# Tuning a minibinder against a ubiquitin-like protein from Blepharisma stoltei

The most distinctive residue of this site is a serine near the end of a target helix, with an exposed leucine beside it and a loop rich in threonine and serine just beyond. The target is a ubiquitin-like domain-containing protein from Blepharisma stoltei, possibly just one domain of it, and the binder has 64 residues.

Target sequence: MRITIEPERTLGIEAISVDPNYDDTIENVMCLISLKITTVSSSELELIYNGRLLPLSTTLDKQNIREGHTLQLKRRRTSCCTLL

Starting binder: SPENEKDMKMKLRGARYLKRKYKKGKISKKEFEEEMKPPKEAPEHYSKGERKEYRKRLDEILSN

Here is the predicted structure of the unmutated complex.
């Protein structure tokens, strides 16, 4: 299925199109995205759908992601969980 | 750098995924070649040694 990856403005990269299977994991999708990125480390990025962080272990079908849907690509921020 | 090594591993895994789709007949040879055009270039932020390692590992995947 064809999905669109819309990067946040601060990444300075263009929209990305990938063609995963809907039983693919988010991790697999991230690996496909990484092939298209040459200016920033893809290991620091995460995918968002409908305002929700997509865990790497879930699949596109479990998240109801379908043909033509758009996911947001953002810099990882949730690893900075401070107790203060 | 550890960040570049992690990024390289993600790219190589993506290349293996595309190669498997091509070998299973899920994408054409033409589609596979188009998808692999940008990844053949090592990212600009890799060191000279990292670019060489990436190219070596990528060529191994593509020749399989």
């Amino acid at each position: 299925m064809r999905i669109t990856i819309e990067p946040e403005r601060t990444l300075g990269i263009e929209a990305i199109s990938v063609d995963p299977n809907y039983d693919d994991t988010i991790e697999n999708v991230m690996c496909l995205i990484s092939l298209k990125i040459t200016t920033v480390s893809s290991s620091e990025l995460e995918l968002i759908y409908n305002g929700r962080l997509l865990p790497l272990s879930t699949t596109l079908d479990k998240q109801n992601i379908r043909e033509g849907h758009t996911l947001q690509l953002k810099r990882r921020r949730t690893s900075c969980c401070t107790l203060l | 750098s550890p960040e570049n090594e992690k990024d390289m591993k993600m790219k190589l895994r993506g290349a293996r995924y595309l190669k498997r789709k091509y070998k299973k007949g899920k994408i054409s040879k033409k589609e596979f070649e188009e998808e692999m055009k940008p990844p053949k270039e090592a990212p600009e932020h890799y060191s000279k040694g990292e670019r060489k390692e990436y190219r070596k590992r990528l060529d191994e995947i593509l020749s399989n």

All structures here are computer predictions, and every outcome is calculated from the modelled interface rather than measured.

That serine is target S34. The binder's first helix runs past it, the second helix lies by target L35 and K36, and the following binder loop meets target T38 and V40. Each design is made from and compared with the reference, meaning the best design so far.

## The helices around target S34 and L35

The first design combines D7H, K11L and A15P, and predicted binding is far weaker. Originally, binder D7 hydrogen bonds to target S42, binder K11 to the backbone of target S34 and I37, and binder A15 grazes target L35. The mutant cannot be placed reliably. Lost hydrogen bonds and a proline within the helix are both plausible causes, but they cannot be separated.

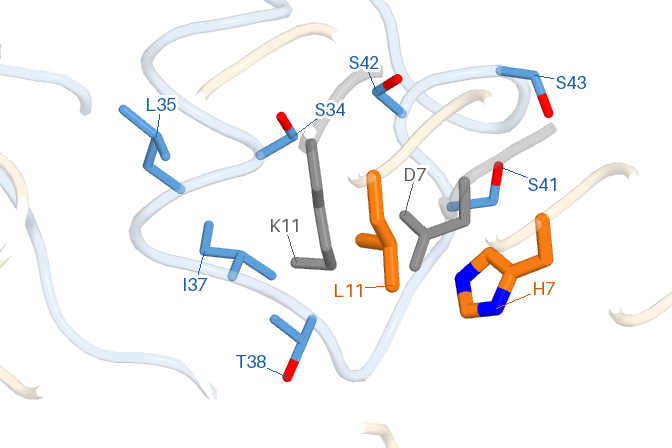
K11L and D7H, with old side chains in gray, new ones in orange and target residues, including S34, I37 and S42, in blue. These views use one predicted model apiece and draw its polar contacts as dashes; some don't hold up in repeat predictions, and the text doesn't count them.

P39L, in the second helix, gives a poorer predicted binder. Both proline and leucine rest against target L35, so the contacts do not explain the loss. Proline may help shape the backbone where this helix ends.

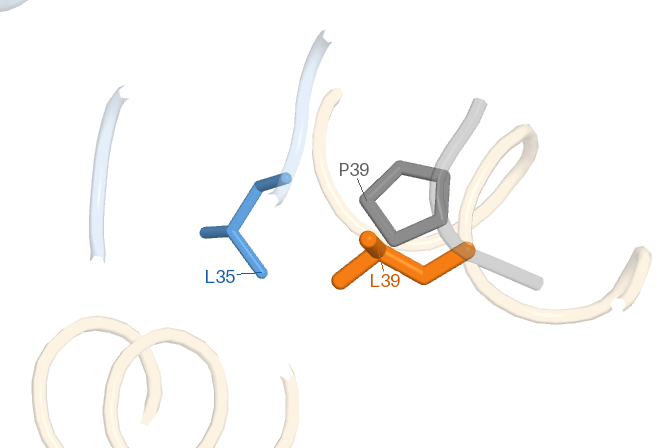
P39L beside target L35.

With G14L, predicted binding is greatly reduced, leaving the starting binder as the reference. The glycine, on the first helix, sits just within reach of target C31, L32 and L35, and with leucine no dependable binding mode emerges. The two helices probably approach too closely here to admit a bulky side chain.

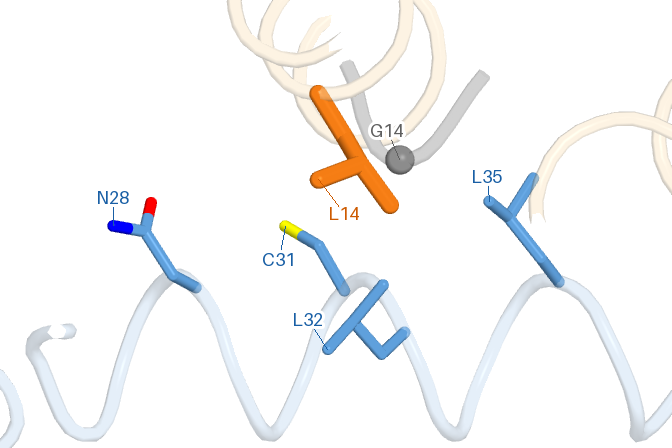
G14L with target N28, C31, L32 and L35.

## The binder loop and the acidic edge

H45F makes predicted binding stronger and becomes the reference. In the binder loop, histidine lies against target V40 alone, whereas phenylalanine spreads across T38, T39, V40 and S41. The larger, less polar ring seems to suit the threonine and valine methyl groups. Binder P39 also gains contact with target T38, while binder L18 loses target L35.

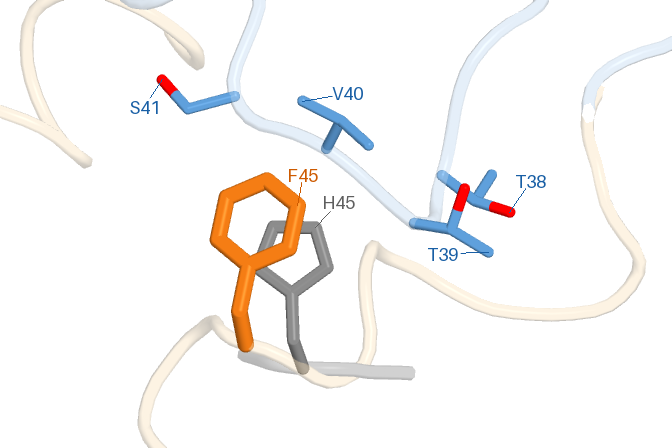
H45F against target T38, T39, V40 and S41.

Predicted binding is weaker with K21Y. In the reference, this first-helix lysine forms a salt bridge with target D19 and hydrogen bonds to its backbone. Tyrosine instead touches and hydrogen bonds to target N21, which apparently does not make up for the lost charge pair.

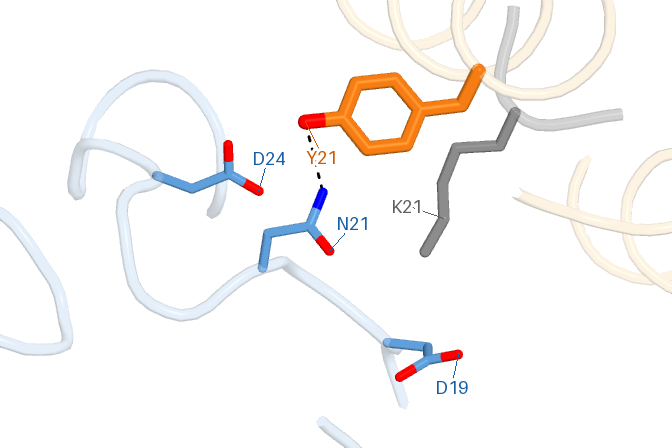
K21Y near target D19, N21 and D24.

E41N leaves predicted binding essentially unchanged and is not kept. Either residue at this binder loop position only brushes target T38, so there is probably little to gain or lose.

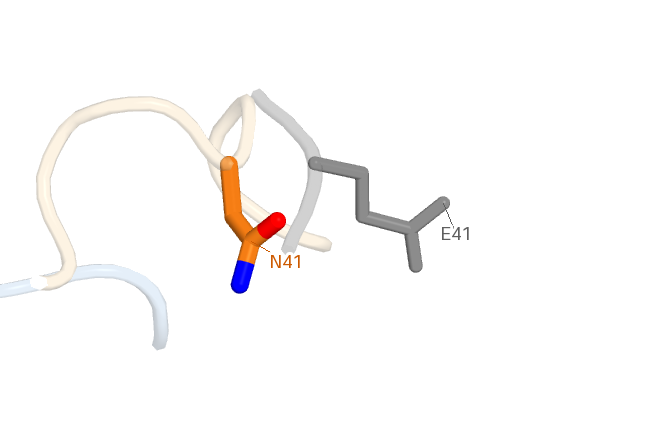
E41N, with no target residue close enough to draw.

## Where the target helix meets its loop

The K11E design is a much poorer predicted binder. Lysine hydrogen bonds to the backbone of target S34 and I37, bonds to S34 through its own backbone, and lies against S34 and L35. Glutamate keeps only the packing against S34. The end of a helix exposes carbonyl oxygens, which likely welcome a positive hydrogen bond donor and repel a carboxylate.

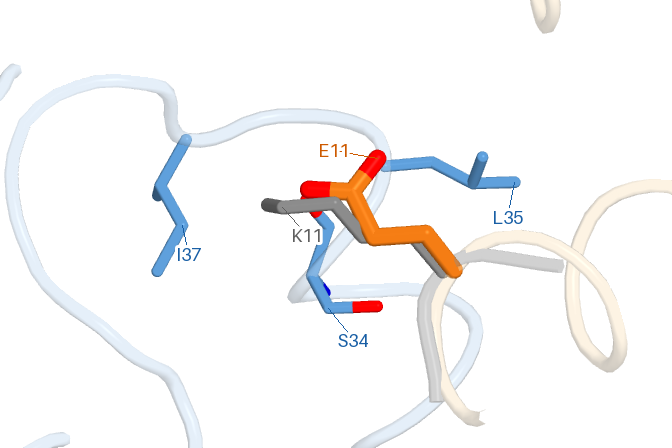
K11E with target S34, L35 and I37.

F45K reduces predicted binding. The ring's broad contact with target T38 through S41 shrinks to a glancing touch on V40 and S41. A flexible, charged chain appears to cover this surface less well.

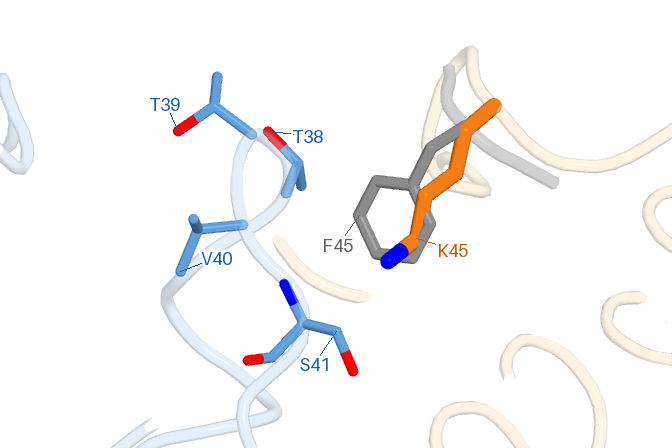
F45K beside target T38, T39, V40 and S41.

Together, K11H, Y17W and E35L make predicted binding much weaker. Histidine keeps a hydrogen bond to the target S34 backbone but loses I37. Tryptophan still lies on target D24 and L32, without the tyrosine's hydrogen bonds to D24 and the N21 backbone. Leucine gives up salt bridges to target R2 and K36. With polar contacts lost at every mutated position, no single mutation can be blamed.

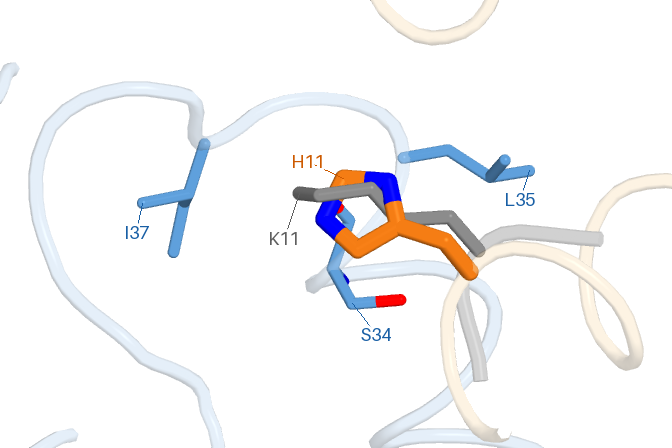
K11H with target S34, L35 and I37.

## The binder's N-terminal end

Predicted binding is about the same with E3A, so the reference stays. Binder E3 sits near the like charge of target E44. Alanine removes that pairing, and its backbone hydrogen bonds to target S41 and S43. Losses elsewhere, including the salt bridge from binder E35 to target R2, may offset this.

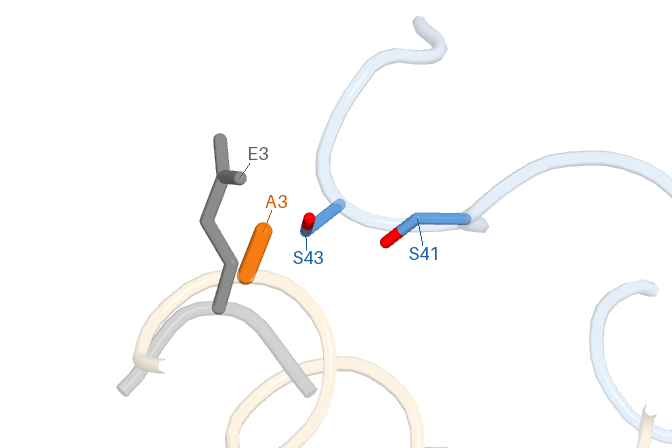
E3A near target S41 and S43.

When E3A comes with K9E and L18I, predicted binding is improved, and all three join H45F in the reference. Binder A3 only skims target S41 and S43, position 9 has no lasting target contact before or after, and isoleucine meets target L32 as leucine does. These contacts do not explain the gain. E3A makes little difference alone, so the other mutations or the combination presumably matter.

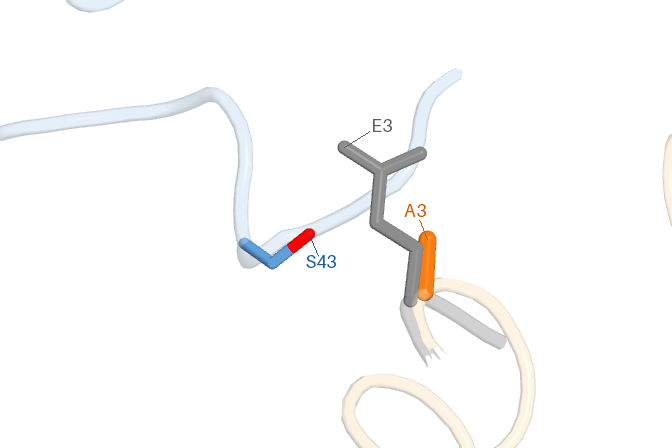
E3A beside target S43.

E5Q makes no real difference to predicted binding and is not carried forward. Neither glutamate nor glutamine engages the target consistently from this part of the first helix.

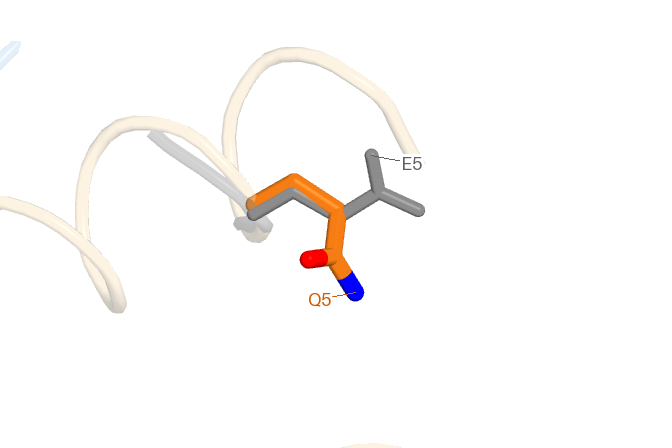
E5Q, with no target residue near enough to show.

## Along the face from target D24 to S42

A design carrying D7A, P43E and F45L is a far poorer predicted binder. Alanine loses the aspartate's hydrogen bonds to target S42, glutamate loses the proline's contact with target T38, and leucine covers only T38 of the stretch that phenylalanine spans. The hold on the target loop seems to loosen from several sides, though each mutation's share is unknown.

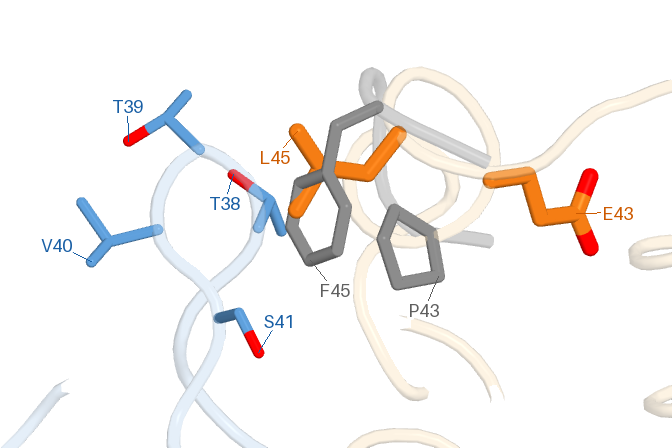
F45L and P43E with target T38, T39, V40 and S41.

I18L restores the starting residue, and predicted binding is about level, so the reference keeps isoleucine. Both side chains contact target L32, and leucine also reaches L35. Either seems adequate on this hydrophobic patch, which argues against L18I alone driving the earlier gain.

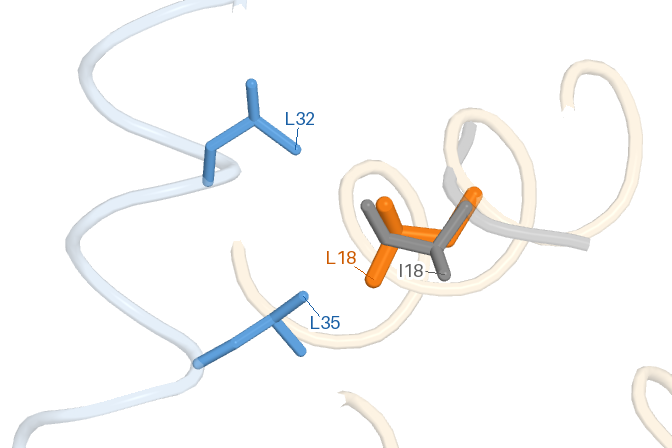
I18L against target L32 and L35.

With K11M, Y17Q and E35M, predicted binding is sharply reduced. Binder M11 preserves packing against target S34 and L35 but none of the lysine's hydrogen bonds. Binder Q17 turns to target N28, leaving N21, D24 and L32, and binder M35 loses the salt bridge to target K36. The bridge from binder K21 to target D19 also disappears. Any of these losses could contribute.

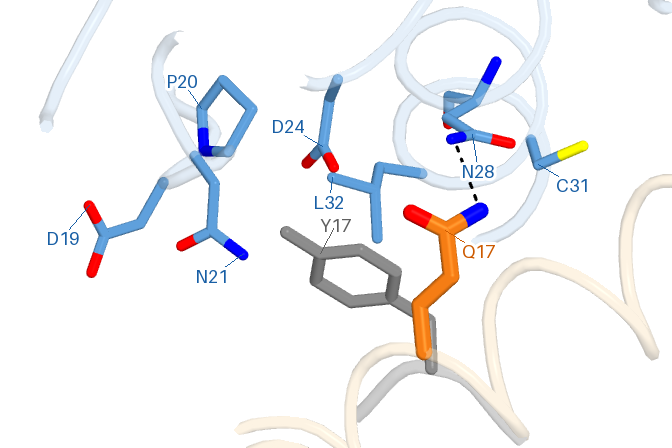
Y17Q among target residues including N21, D24, N28 and L32.

D7Y on its own makes predicted binding far weaker. Aspartate hydrogen bonds to both the side chain and the backbone of target S42. Tyrosine finds other partners in the backbone of target S34, I37 and V40, while binder K11 loses target L35 and binder F45 loses target T38. The ring probably crowds its neighbours as well as giving up the S42 bonds, so new contacts need not mean a better fit.

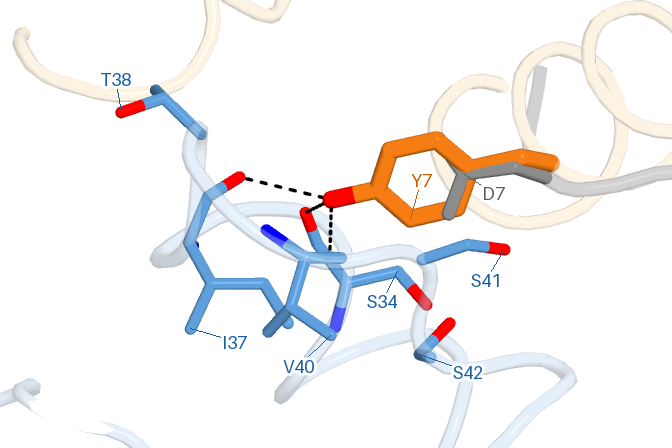
D7Y with target S34, I37, T38, V40, S41 and S42.

## Around target T38 and the helix end

F45P yields a poorer predicted binder. Proline retains contact with target T39 and V40 but misses T38 and S41 on either side. As with lysine, reduced coverage of the target loop is the likely cost.

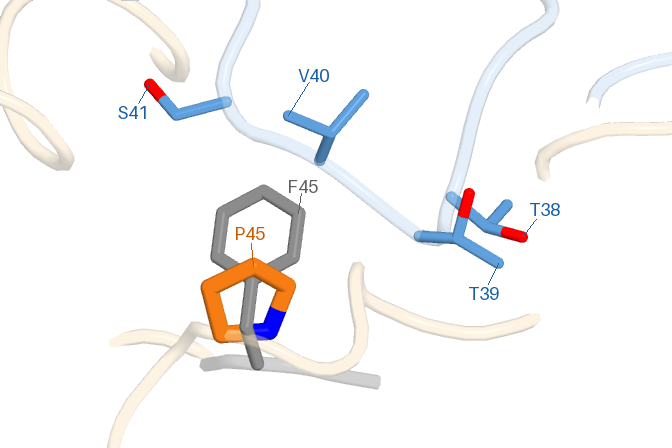
F45P beside target T38, T39, V40 and S41.

P38L yields a better predicted binder and is taken into the reference. This second-helix proline makes only slight contact with target L35, whereas leucine settles against target K36 and T38. Its longer side chain plausibly covers their nonpolar portions. Elsewhere, the backbone of binder A3 gains hydrogen bonds to target S41 and S43, and binder M10 gains contact with target S34.

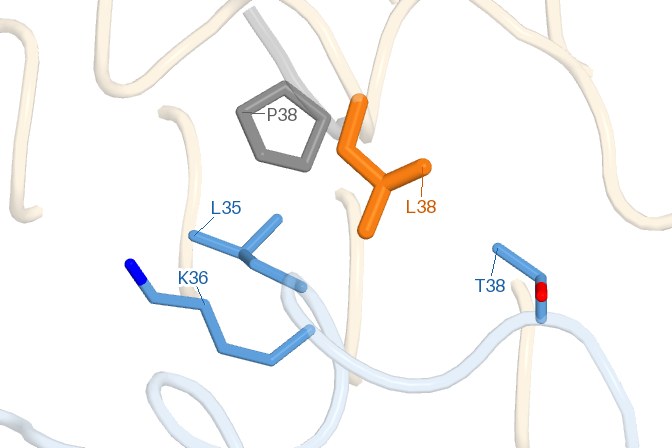
P38L with target L35, K36 and T38.

Predicted binding is much weaker with K11Y. Tyrosine still hydrogen bonds to the backbone of target S34 and I37 and adds contact with L35. However, the bond from its own backbone to S34 is gone, as are the contacts of binder A3 and K6 around target S43. The site may need lysine's positive charge and slender shape as well as a donor.

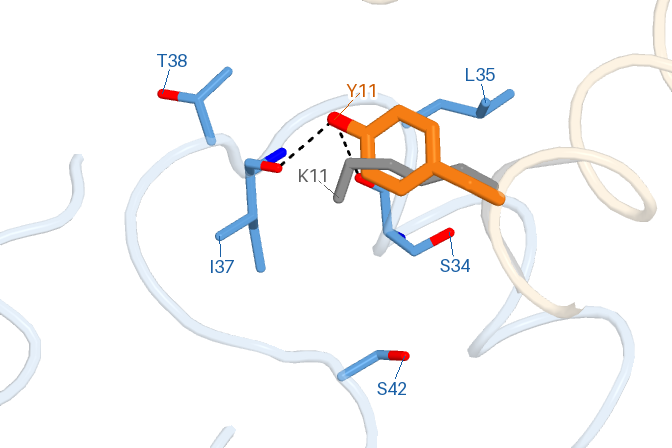
K11Y with target S34, L35, I37, T38 and S42.

## The interface as a whole

The best design carries E3A, K9E, L18I, P38L and H45F. Its predicted binding is far stronger than that of the starting binder, and its interface is modelled with confidence.

Final binder: SPANEKDMEMKLRGARYIKRKYKKGKISKKEFEEEMKLPKEAPEFYSKGERKEYRKRLDEILSN

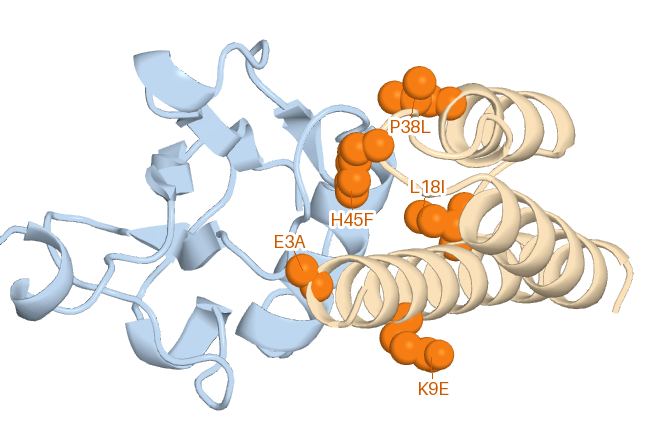
The final complex, with the target in pale blue, the binder in pale orange and side chains that differ from the start as orange spheres.

On the binder's first helix, the predictions favor aspartate at 7 to hydrogen bond with target S42, lysine at 11 for the backbone of target S34 and I37, and lysine at 21 to pair with target D19. They also favor glycine over a bulky residue at 14, while 18 accepts leucine or isoleucine against target L32. Binder Y17 and E35 look worth keeping for their polar contacts, though they are only mutated alongside K11. Binder M10 and R13 sit against the target helix but are untested.

In the binder's second helix and loop, the predictions favor leucine at 38 against target K36 and T38, proline at 39 against target L35, and phenylalanine at 45 across target T38 through S41. The changes to avoid, by these predictions, are added bulk at binder positions 7 and 14, loss of the lysine at 11 or 21, leucine at 39, and side chains at 45 that cover less of the target loop.